# Nanobody substitutions against a DUF3221 domain-containing protein

The target was a DUF3221 domain-containing protein from Bacillaceae.

Target sequence: MEGIILEVTENKILLSENLSLDKYEDIKDKSISEIQEEERGIPLISLAYDNTEELSKGDEVKEWIDGDVFASYPEQAKAKKIQFKK

Starting nanobody, numbered sequentially along the chain: QVQLVETGGGLVQAGGSLRLSCVASGGTISNYNIGWFRQAPGKERDFVAGIDKDLGLLYYQDSVKGRFTISRDNAKNTVYLQMNSLKPEDTAVYYCKAVPPSGLLDSDRGAVWGRGTLVTVSS

Predicted complex (target, then binder):
């Protein structure tokens, strides 16, 4: 899967799958709360991942899921691997 | 180790509201990812809503989004589930779950459950 990172913590990443750079520019200055409430149609997934130190908001990445995706909004999963797209 | 106690369940007519409370003791509730789950008779336990400690994200099952609101009051060491526009299909035992920050809300590793509170929605 591919997407743009919206937020990073020590052990989790919020990612929007297949988000265009134009749409990212429209929402990048919104808080997570605003995005969740106002951008309901945006795919959101929260990824548990240990190696987040080199990742930042706005990074374009490929991600590989480890195991199942937990059905909620945002979706929840473990990331096996995160790789910079660019 | 943290312990969780749910309160606020009861009988309510369809269209009504209830607020559930999940009170933590033996630990600080804001150090955990917290989820509400429910189990109807003969069904598996299903996710309802959750709050992520680190991201501050609120998670909702699609069937409850817009009707249910999860919130946290750190001063009272409590997480709430406000349930509005209740339907008979919301009838279930509601459980509070605490998961370590590195875990997903469906994870059992290190997870603590409350004993549940019954919500019955009559037509």
């Amino acid at each position: 899967m591919e997407g743009i990172i919206l937020e990073v913590t020590e052990n989790k990443i919020l990612l929007s799958e297949n988000l265009s750079l134009d749409k990212y520019e429209d929402i990048k200055d919104k808080s997570i709360s605003e995005i969740q409430e106002e951008e309901r149609g945006i795919p959101l997934i929260s990824l548990a991942y240990d190696n987040t130190e080199e990742l930042s908001k706005g990074d374009e990445v490929k991600e590989w899921i480890d195991g199942d995706v937990f059905a909620s909004y945002p979706e929840q999963a473990k990331a096996k691997k995160i790789q910079f797209k660019k | 180790q943290v312990q969780l106690v749910e309160t606020g369940g009861g009988l309510v007519q369809a269209g009504g509201s209830l607020r559930l409370s999940c009170v933590a003791s033996g630990g600080t509730i804001s150090n955990y990812n917290i989820g509400w789950f429910r189990q109807a008779p003969g069904k598996e336990r299903d996710f309802v809503a959750g709050i992520d400690k680190d991201l501050g994200l609120l998670y909702y099952q699609d069937s409850v989004k817009g009707r249910f609101t999860i919130s946290r009051d750190n001063a009272k060491n409590t997480v709430y589930l406000q349930m509005n526009s209740l339907k008979p299909e919301d009838t279930a035992v509601y459980y509070c779950k605490a998961v370590p920050p590195s875990g997903l809300l469906d994870s059992d590793r290190g997870a603590v459950w409350g004993r549940g509170t019954l919500v019955t929605v009559s037509s």

All structures and binding changes here were computed, and none was checked by measurement.

## L57A + P101L + L105F

In the starting nanobody, Leu57 in CDR2 lay against the target's Leu14, Ile32, Gln36 and Pro74. In CDR3, Pro101 grazed the target's Asn11 and Lys12, and Leu105 rested on its Gln76.

This variant showed improved predicted binding and became the reference. Ala57 and Phe105 made only light contact, but Leu101 formed a backbone hydrogen bond to the target's Lys12. Replacing proline may have let the loop adjust, although the three substitutions arrived together and none could claim the gain alone.

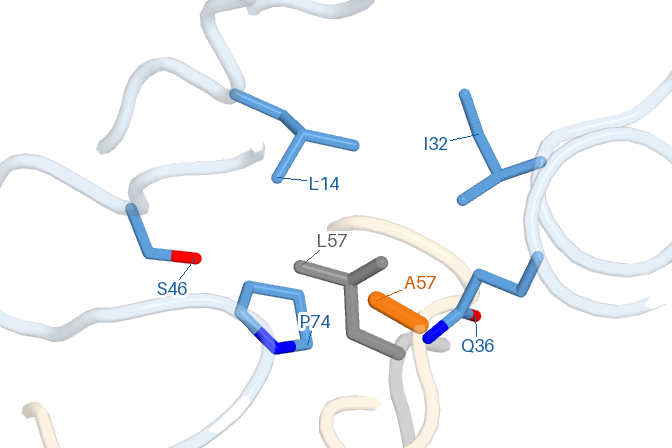
L57A near the target's Leu14, Ile32, Gln36 and Pro74, with the old side chain gray, the new one orange and target residues blue. In every panel, a dashed line is a polar contact in that particular model; only those that persist from model to model count as bonds in the text.

## N33Q + L55D + L101M

Asn33 in CDR1 brushed the target's Lys12, to which Leu101 was hydrogen-bonded. Leu55 in CDR2 covered the target's Glu7, Thr9, Lys12 and Leu14.

With these substitutions in place, predicted binding fell, so the reference stayed. Gln33 found no steady partner, and the backbone bonds from positions 101 and 103 to Lys12 disappeared. Asp55 gained a salt bridge to Lys12 but sat near the like-charged Glu7. Repulsion and lost packing probably contributed, though the effects could not be separated.

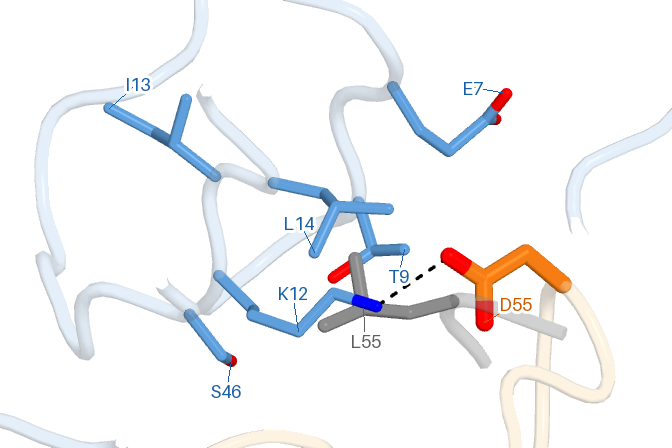
L55D beside the target's Glu7, Thr9, Lys12 and Leu14.

## A57K

The binder's Ala57 only skimmed the target's Ile32 and Gln36.

In simulations, the A57K variant bound far less favorably than the reference and was dropped. No reliable bound arrangement emerged. A long, charged side chain may have been hard to accommodate beside this largely nonpolar patch.

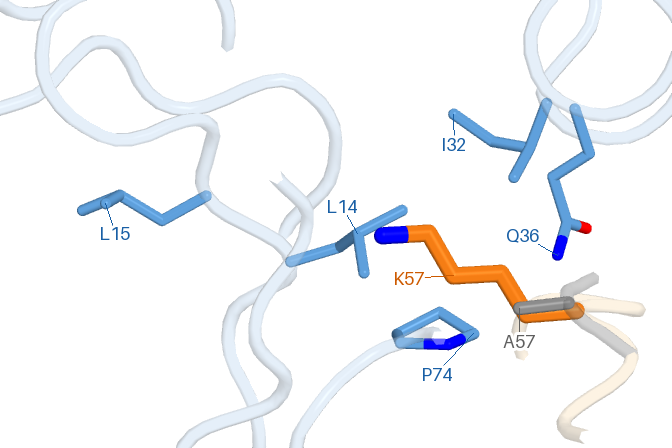
A57K laid onto the earlier design's pose, near the target's Leu14, Ile32, Gln36 and Pro74.

## L55Q

The binder's Leu55 lay across the target's strand residues Glu7, Lys12 and Leu14, along with Thr9.

So here's the deal with L55Q: predicted binding was much worse, and leucine stayed. The model could not place the nanobody with confidence. Glutamine is close in size but polar, suggesting that leucine's hydrophobic surface mattered.

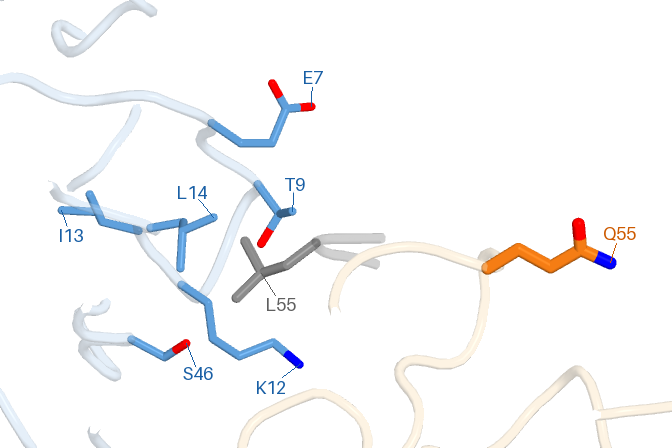
L55Q superimposed on the earlier design's pose, with the target's Glu7, Thr9, Lys12 and Leu14.

## G56Y

Gly56 in CDR2 made glancing contact with the target's helical Ile32, Ser33 and Gln36.

The G56Y variant showed reduced predicted binding and was not kept. Tyr56 still only brushed Ile32 and Ser33, so the ring added no real packing. The loop may also have needed glycine's backbone freedom.

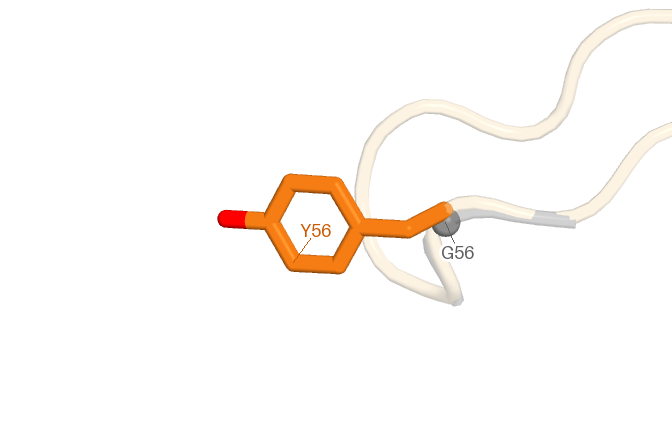
G56Y, with no target residue close enough to be drawn.

## Y59Q

Tyr59 in CDR2 hydrogen-bonded to the target's Ser46 and packed against that residue, Pro74 and Gln76.

With Y59Q in place, predicted binding fell sharply, and the variant was discarded. Its docking was too uncertain to read contacts from. Glutamine can hydrogen-bond, but it presumably lacked the ring's reach and flat packing surface.

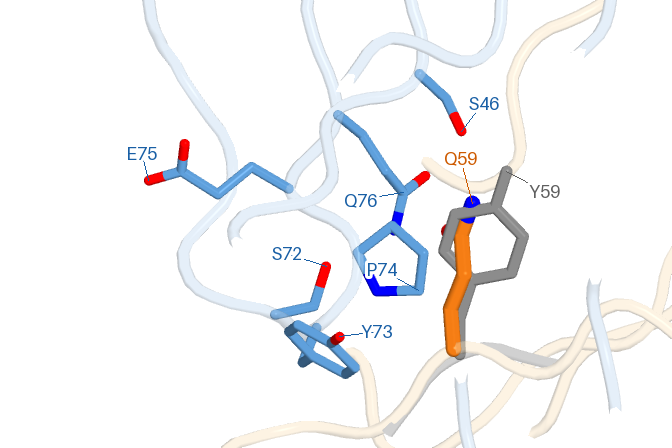
Y59Q laid onto the earlier design's pose, near the target's Ser46, Pro74 and Gln76.

## L55Y

This substitution put a hydroxyl-bearing ring where the binder's Leu55 met the target's Glu7, Thr9, Lys12 and Leu14.

The simulated L55Y variant bound far less favorably than the reference, which stood. No dependable complex was obtained. Either the ring's bulk or its polar tip could have been the obstacle.

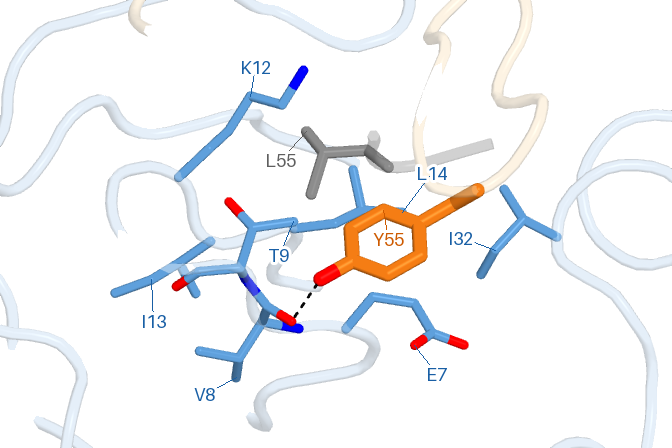
L55Y among the target's Glu7, Thr9, Lys12, Leu14 and Ile32.

## L55F

Here phenylalanine, a ring without the hydroxyl, replaced the binder's Leu55 over the same target residues.

As for L55F, it was predicted to bind much worse and was also dropped. The binding mode was again unresolved. Hydrophobicity alone apparently was not enough, and the site seemed to prefer leucine's size and branched shape.

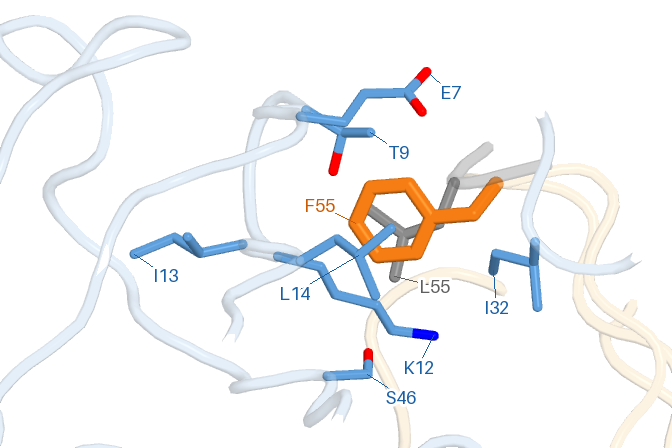
L55F among the target's Glu7, Thr9, Lys12, Leu14 and Ile32.

## K53S

Lys53 in CDR2 had no lasting contact with the target.

The K53S variant showed improved predicted binding and became the reference. Ser53 had no steady partner either. Elsewhere, the binder's Ser102 traded packing on the target's Asn11 for a backbone hydrogen bond to it, while Gly103 lost its bond to the target's Lys12 and Phe47 left the target's Ser72. These shifts did not clearly explain the gain.

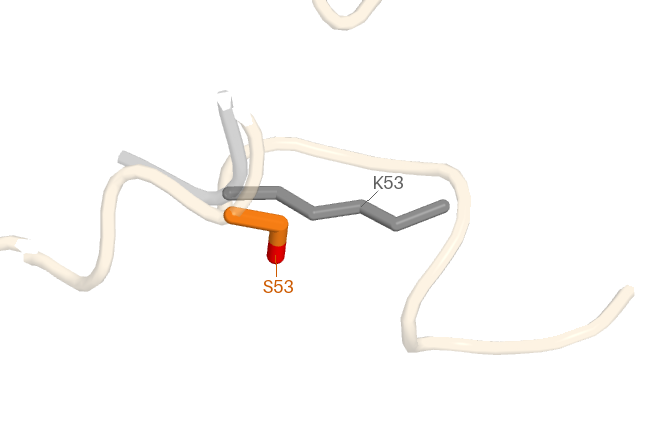
K53S, with no target residue near enough to appear.

## A57L

The binder's Ala57 lightly touched the target's Leu14, Ile32 and Gln36, and this substitution restored the starting residue.

With leucine back, predicted binding fell, so alanine stayed. Leu57 packed against Leu14 and Ile32, and some contacts returned elsewhere. However, the binder's Leu55 lost Leu14, its Asp62 stopped packing on the target's Ala71, and its Ser102 lost the bond to the target's Asn11. The larger side chain probably displaced its neighbors, which suggests that L57A had helped earlier.

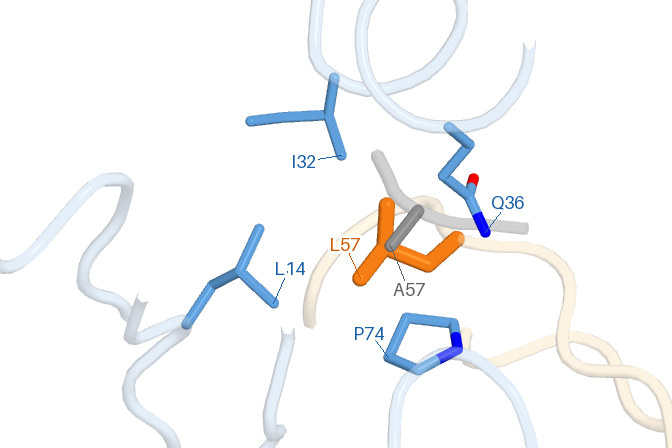
A57L beside the target's Leu14, Ile32, Gln36 and Pro74.

## L104F

Leu104 in CDR3 rested on the target's Ala48.

In simulations, the L104F variant bound about as favorably as the reference and was not adopted. Phe104 kept Ala48 and reached the target's Lys12, to which the binder's Gly103 bonded again. There seemed to be room for a ring, but the extra contacts brought no clear benefit.

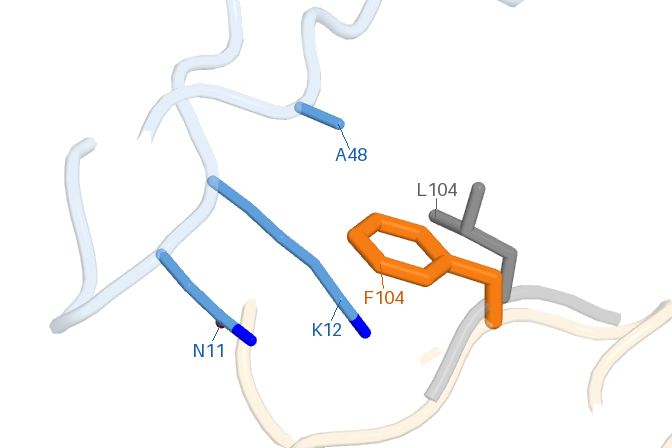
L104F with the target's Asn11, Lys12 and Ala48.

## D54S

Asp54 in CDR2 leaned on the target's Thr9.

Here's the deal with D54S: it was predicted to bind much better, and it became the reference. Ser54 hydrogen-bonded to the target's Lys12, and the binder's Gly103 regained its backbone bond to that lysine. Asp52 of the binder already supplied a salt bridge there, so a small neutral hydroxyl may have fitted better than another carboxylate, which is costly to strip of water.

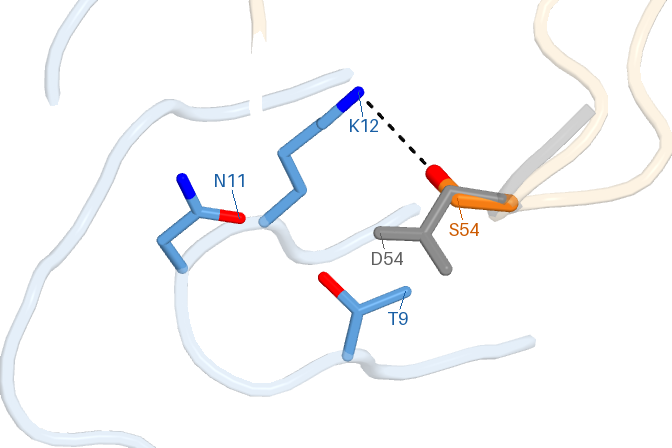
D54S next to the target's Thr9, Asn11 and Lys12.

## Y59H

The binder's Tyr59 still spanned the target's Ser46, Pro74 and Gln76, hydrogen-bonding to Ser46.

The Y59H variant showed greatly reduced predicted binding and was set aside. His59 kept Pro74 and Gln76 and bonded to the Pro74 backbone, but it lost Ser46. The binder's Ser54 and Asp62 also lost their bonds to the target's Lys12 and Ala71, respectively. The shorter ring probably could not reach Ser46, letting the interface shift.

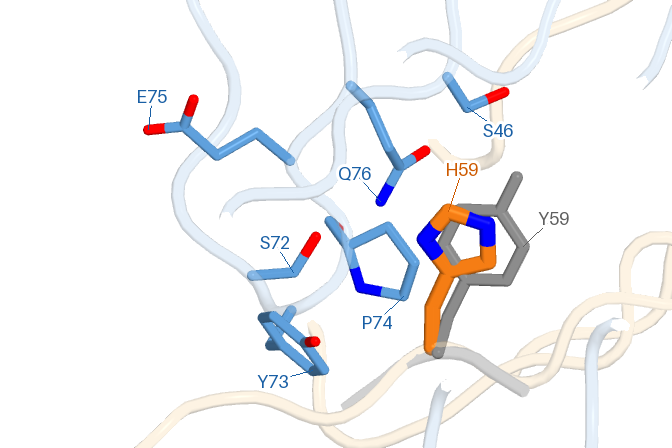
Y59H near the target's Ser46, Tyr73, Pro74 and Gln76.

## A57L + L58Q + Y59Q

In CDR2, Ala57 skimmed the target's Leu14, Ile32 and Gln36, Leu58 made a backbone hydrogen bond to Gln36, and Tyr59 engaged the target's Ser46, Pro74 and Gln76.

With all three substitutions in place, predicted binding dropped steeply, and the reference held. The model gave no trustworthy placement. A57L and Y59Q had each been unfavorable alone, so the effect of L58Q remained unknown.

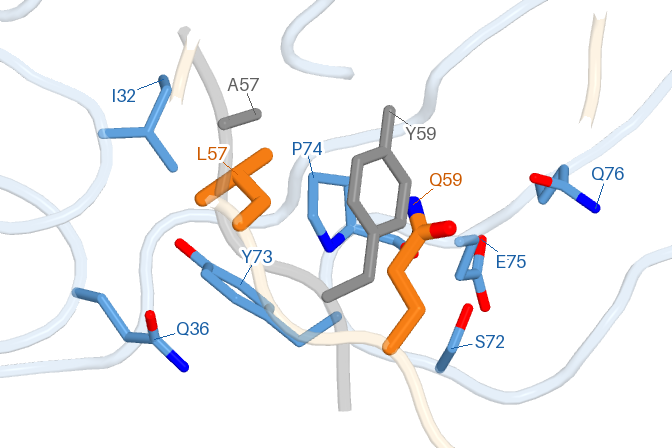
Y59Q and A57L with the target's Ile32, Gln36, Pro74 and Gln76.

## S102D

Ser102 in CDR3 made a backbone hydrogen bond to the target's Asn11.

The simulated S102D variant bound about as favorably as the reference, and serine was retained. Asp102 made the same bond, which likely depended little on the side chain.

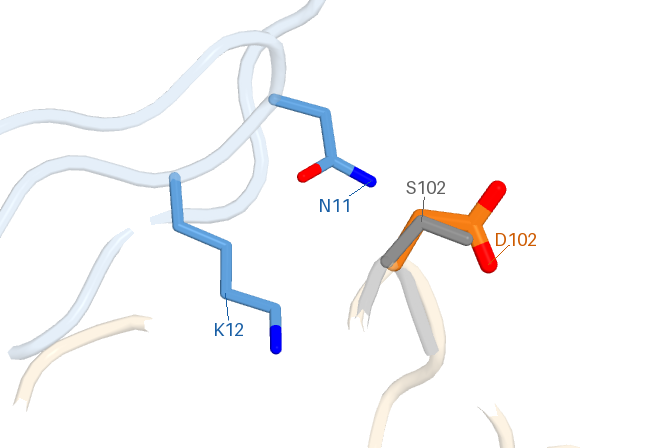
S102D beside the target's Asn11 and Lys12.

## L55G

This substitution removed the binder's Leu55 side chain from the target's Glu7, Thr9, Lys12 and Leu14.

The story with L55G was much worse predicted binding, so leucine remained. Gly55 merely grazed Glu7 and Thr9. The binder's Gly56 gained a backbone bond to Glu7, but Ser54 and Asp62 lost their bonds to the target. Leucine probably both filled this site and held the loop in position.

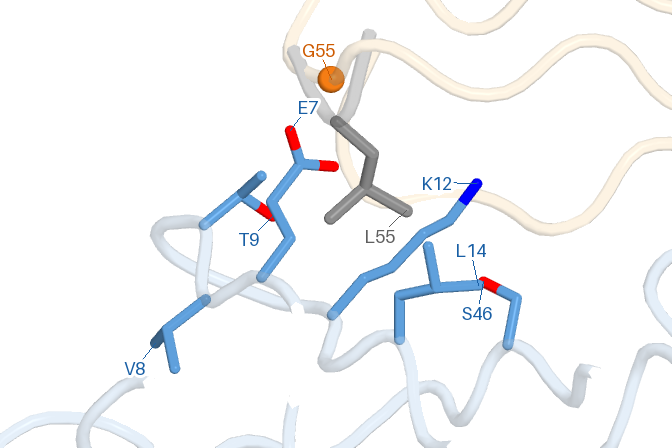
L55G near the target's Glu7, Thr9, Lys12 and Leu14.

## S54R + L101G + L104R

The binder's Ser54 and the backbone of Leu101 hydrogen-bonded to the target's Lys12, while Leu104 packed against that lysine and the target's Ala48.

This variant showed greatly reduced predicted binding and was not kept. No convincing complex formed in the model. Arginines near Lys12 may have repelled it, and glycine may have loosened CDR3, but no substitution was isolated.

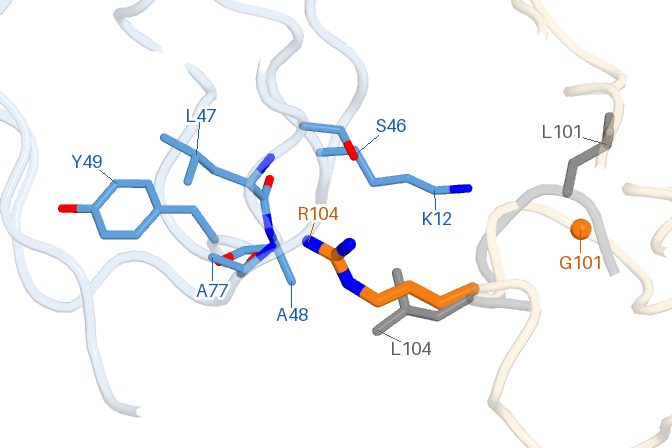
L104R and L101G laid onto the earlier design's pose, near the target's Lys12, Ser46 and Ala48.

## The best design and what this target wants

The best design carried K53S + D54S + L57A + P101L + L105F. It had a confidently modelled interface and was predicted to bind far better than the starting nanobody.

Final sequence: QVQLVETGGGLVQAGGSLRLSCVASGGTISNYNIGWFRQAPGKERDFVAGIDSSLGALYYQDSVKGRFTISRDNAKNTVYLQMNSLKPEDTAVYYCKAVPLSGLFDSDRGAVWGRGTLVTVSS

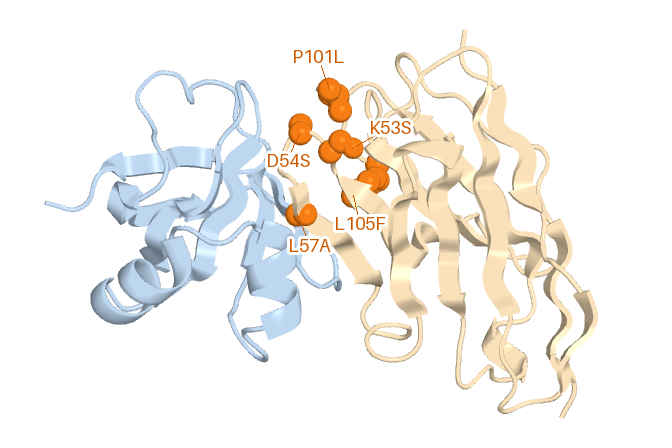
The whole final complex, with the target pale blue, the binder pale orange and side chains that differ from the start as orange spheres.

The predictions favored surrounding the target's Lys12 with the binder's Asp52 salt bridge, a small hydroxyl at 54, backbone hydrogen bonds from 101 and 103, and packing from 104. They also favored leucine at 55, over the target's Glu7, Thr9, Lys12 and Leu14, and tyrosine at 59, across its Ser46, Pro74 and Gln76. Every replacement tried alone at 55 or 59 was predicted to bind far worse.

Small residues were preferred nearby: serine at 53, glycine at 56 and alanine at 57. Position 102 accepted serine or aspartate, and 104 accepted leucine or phenylalanine. The binder's Leu58 and framework residues Tyr60 and Asp62 added backbone bonds to the target's Gln36, Tyr73 and Ala71, respectively, though none was varied alone.

The predictions argued against polar, aromatic or missing side chains at 55, shorter ones at 59, bulk at 56 or 57 and, more tentatively, positive charge near the target's Lys12.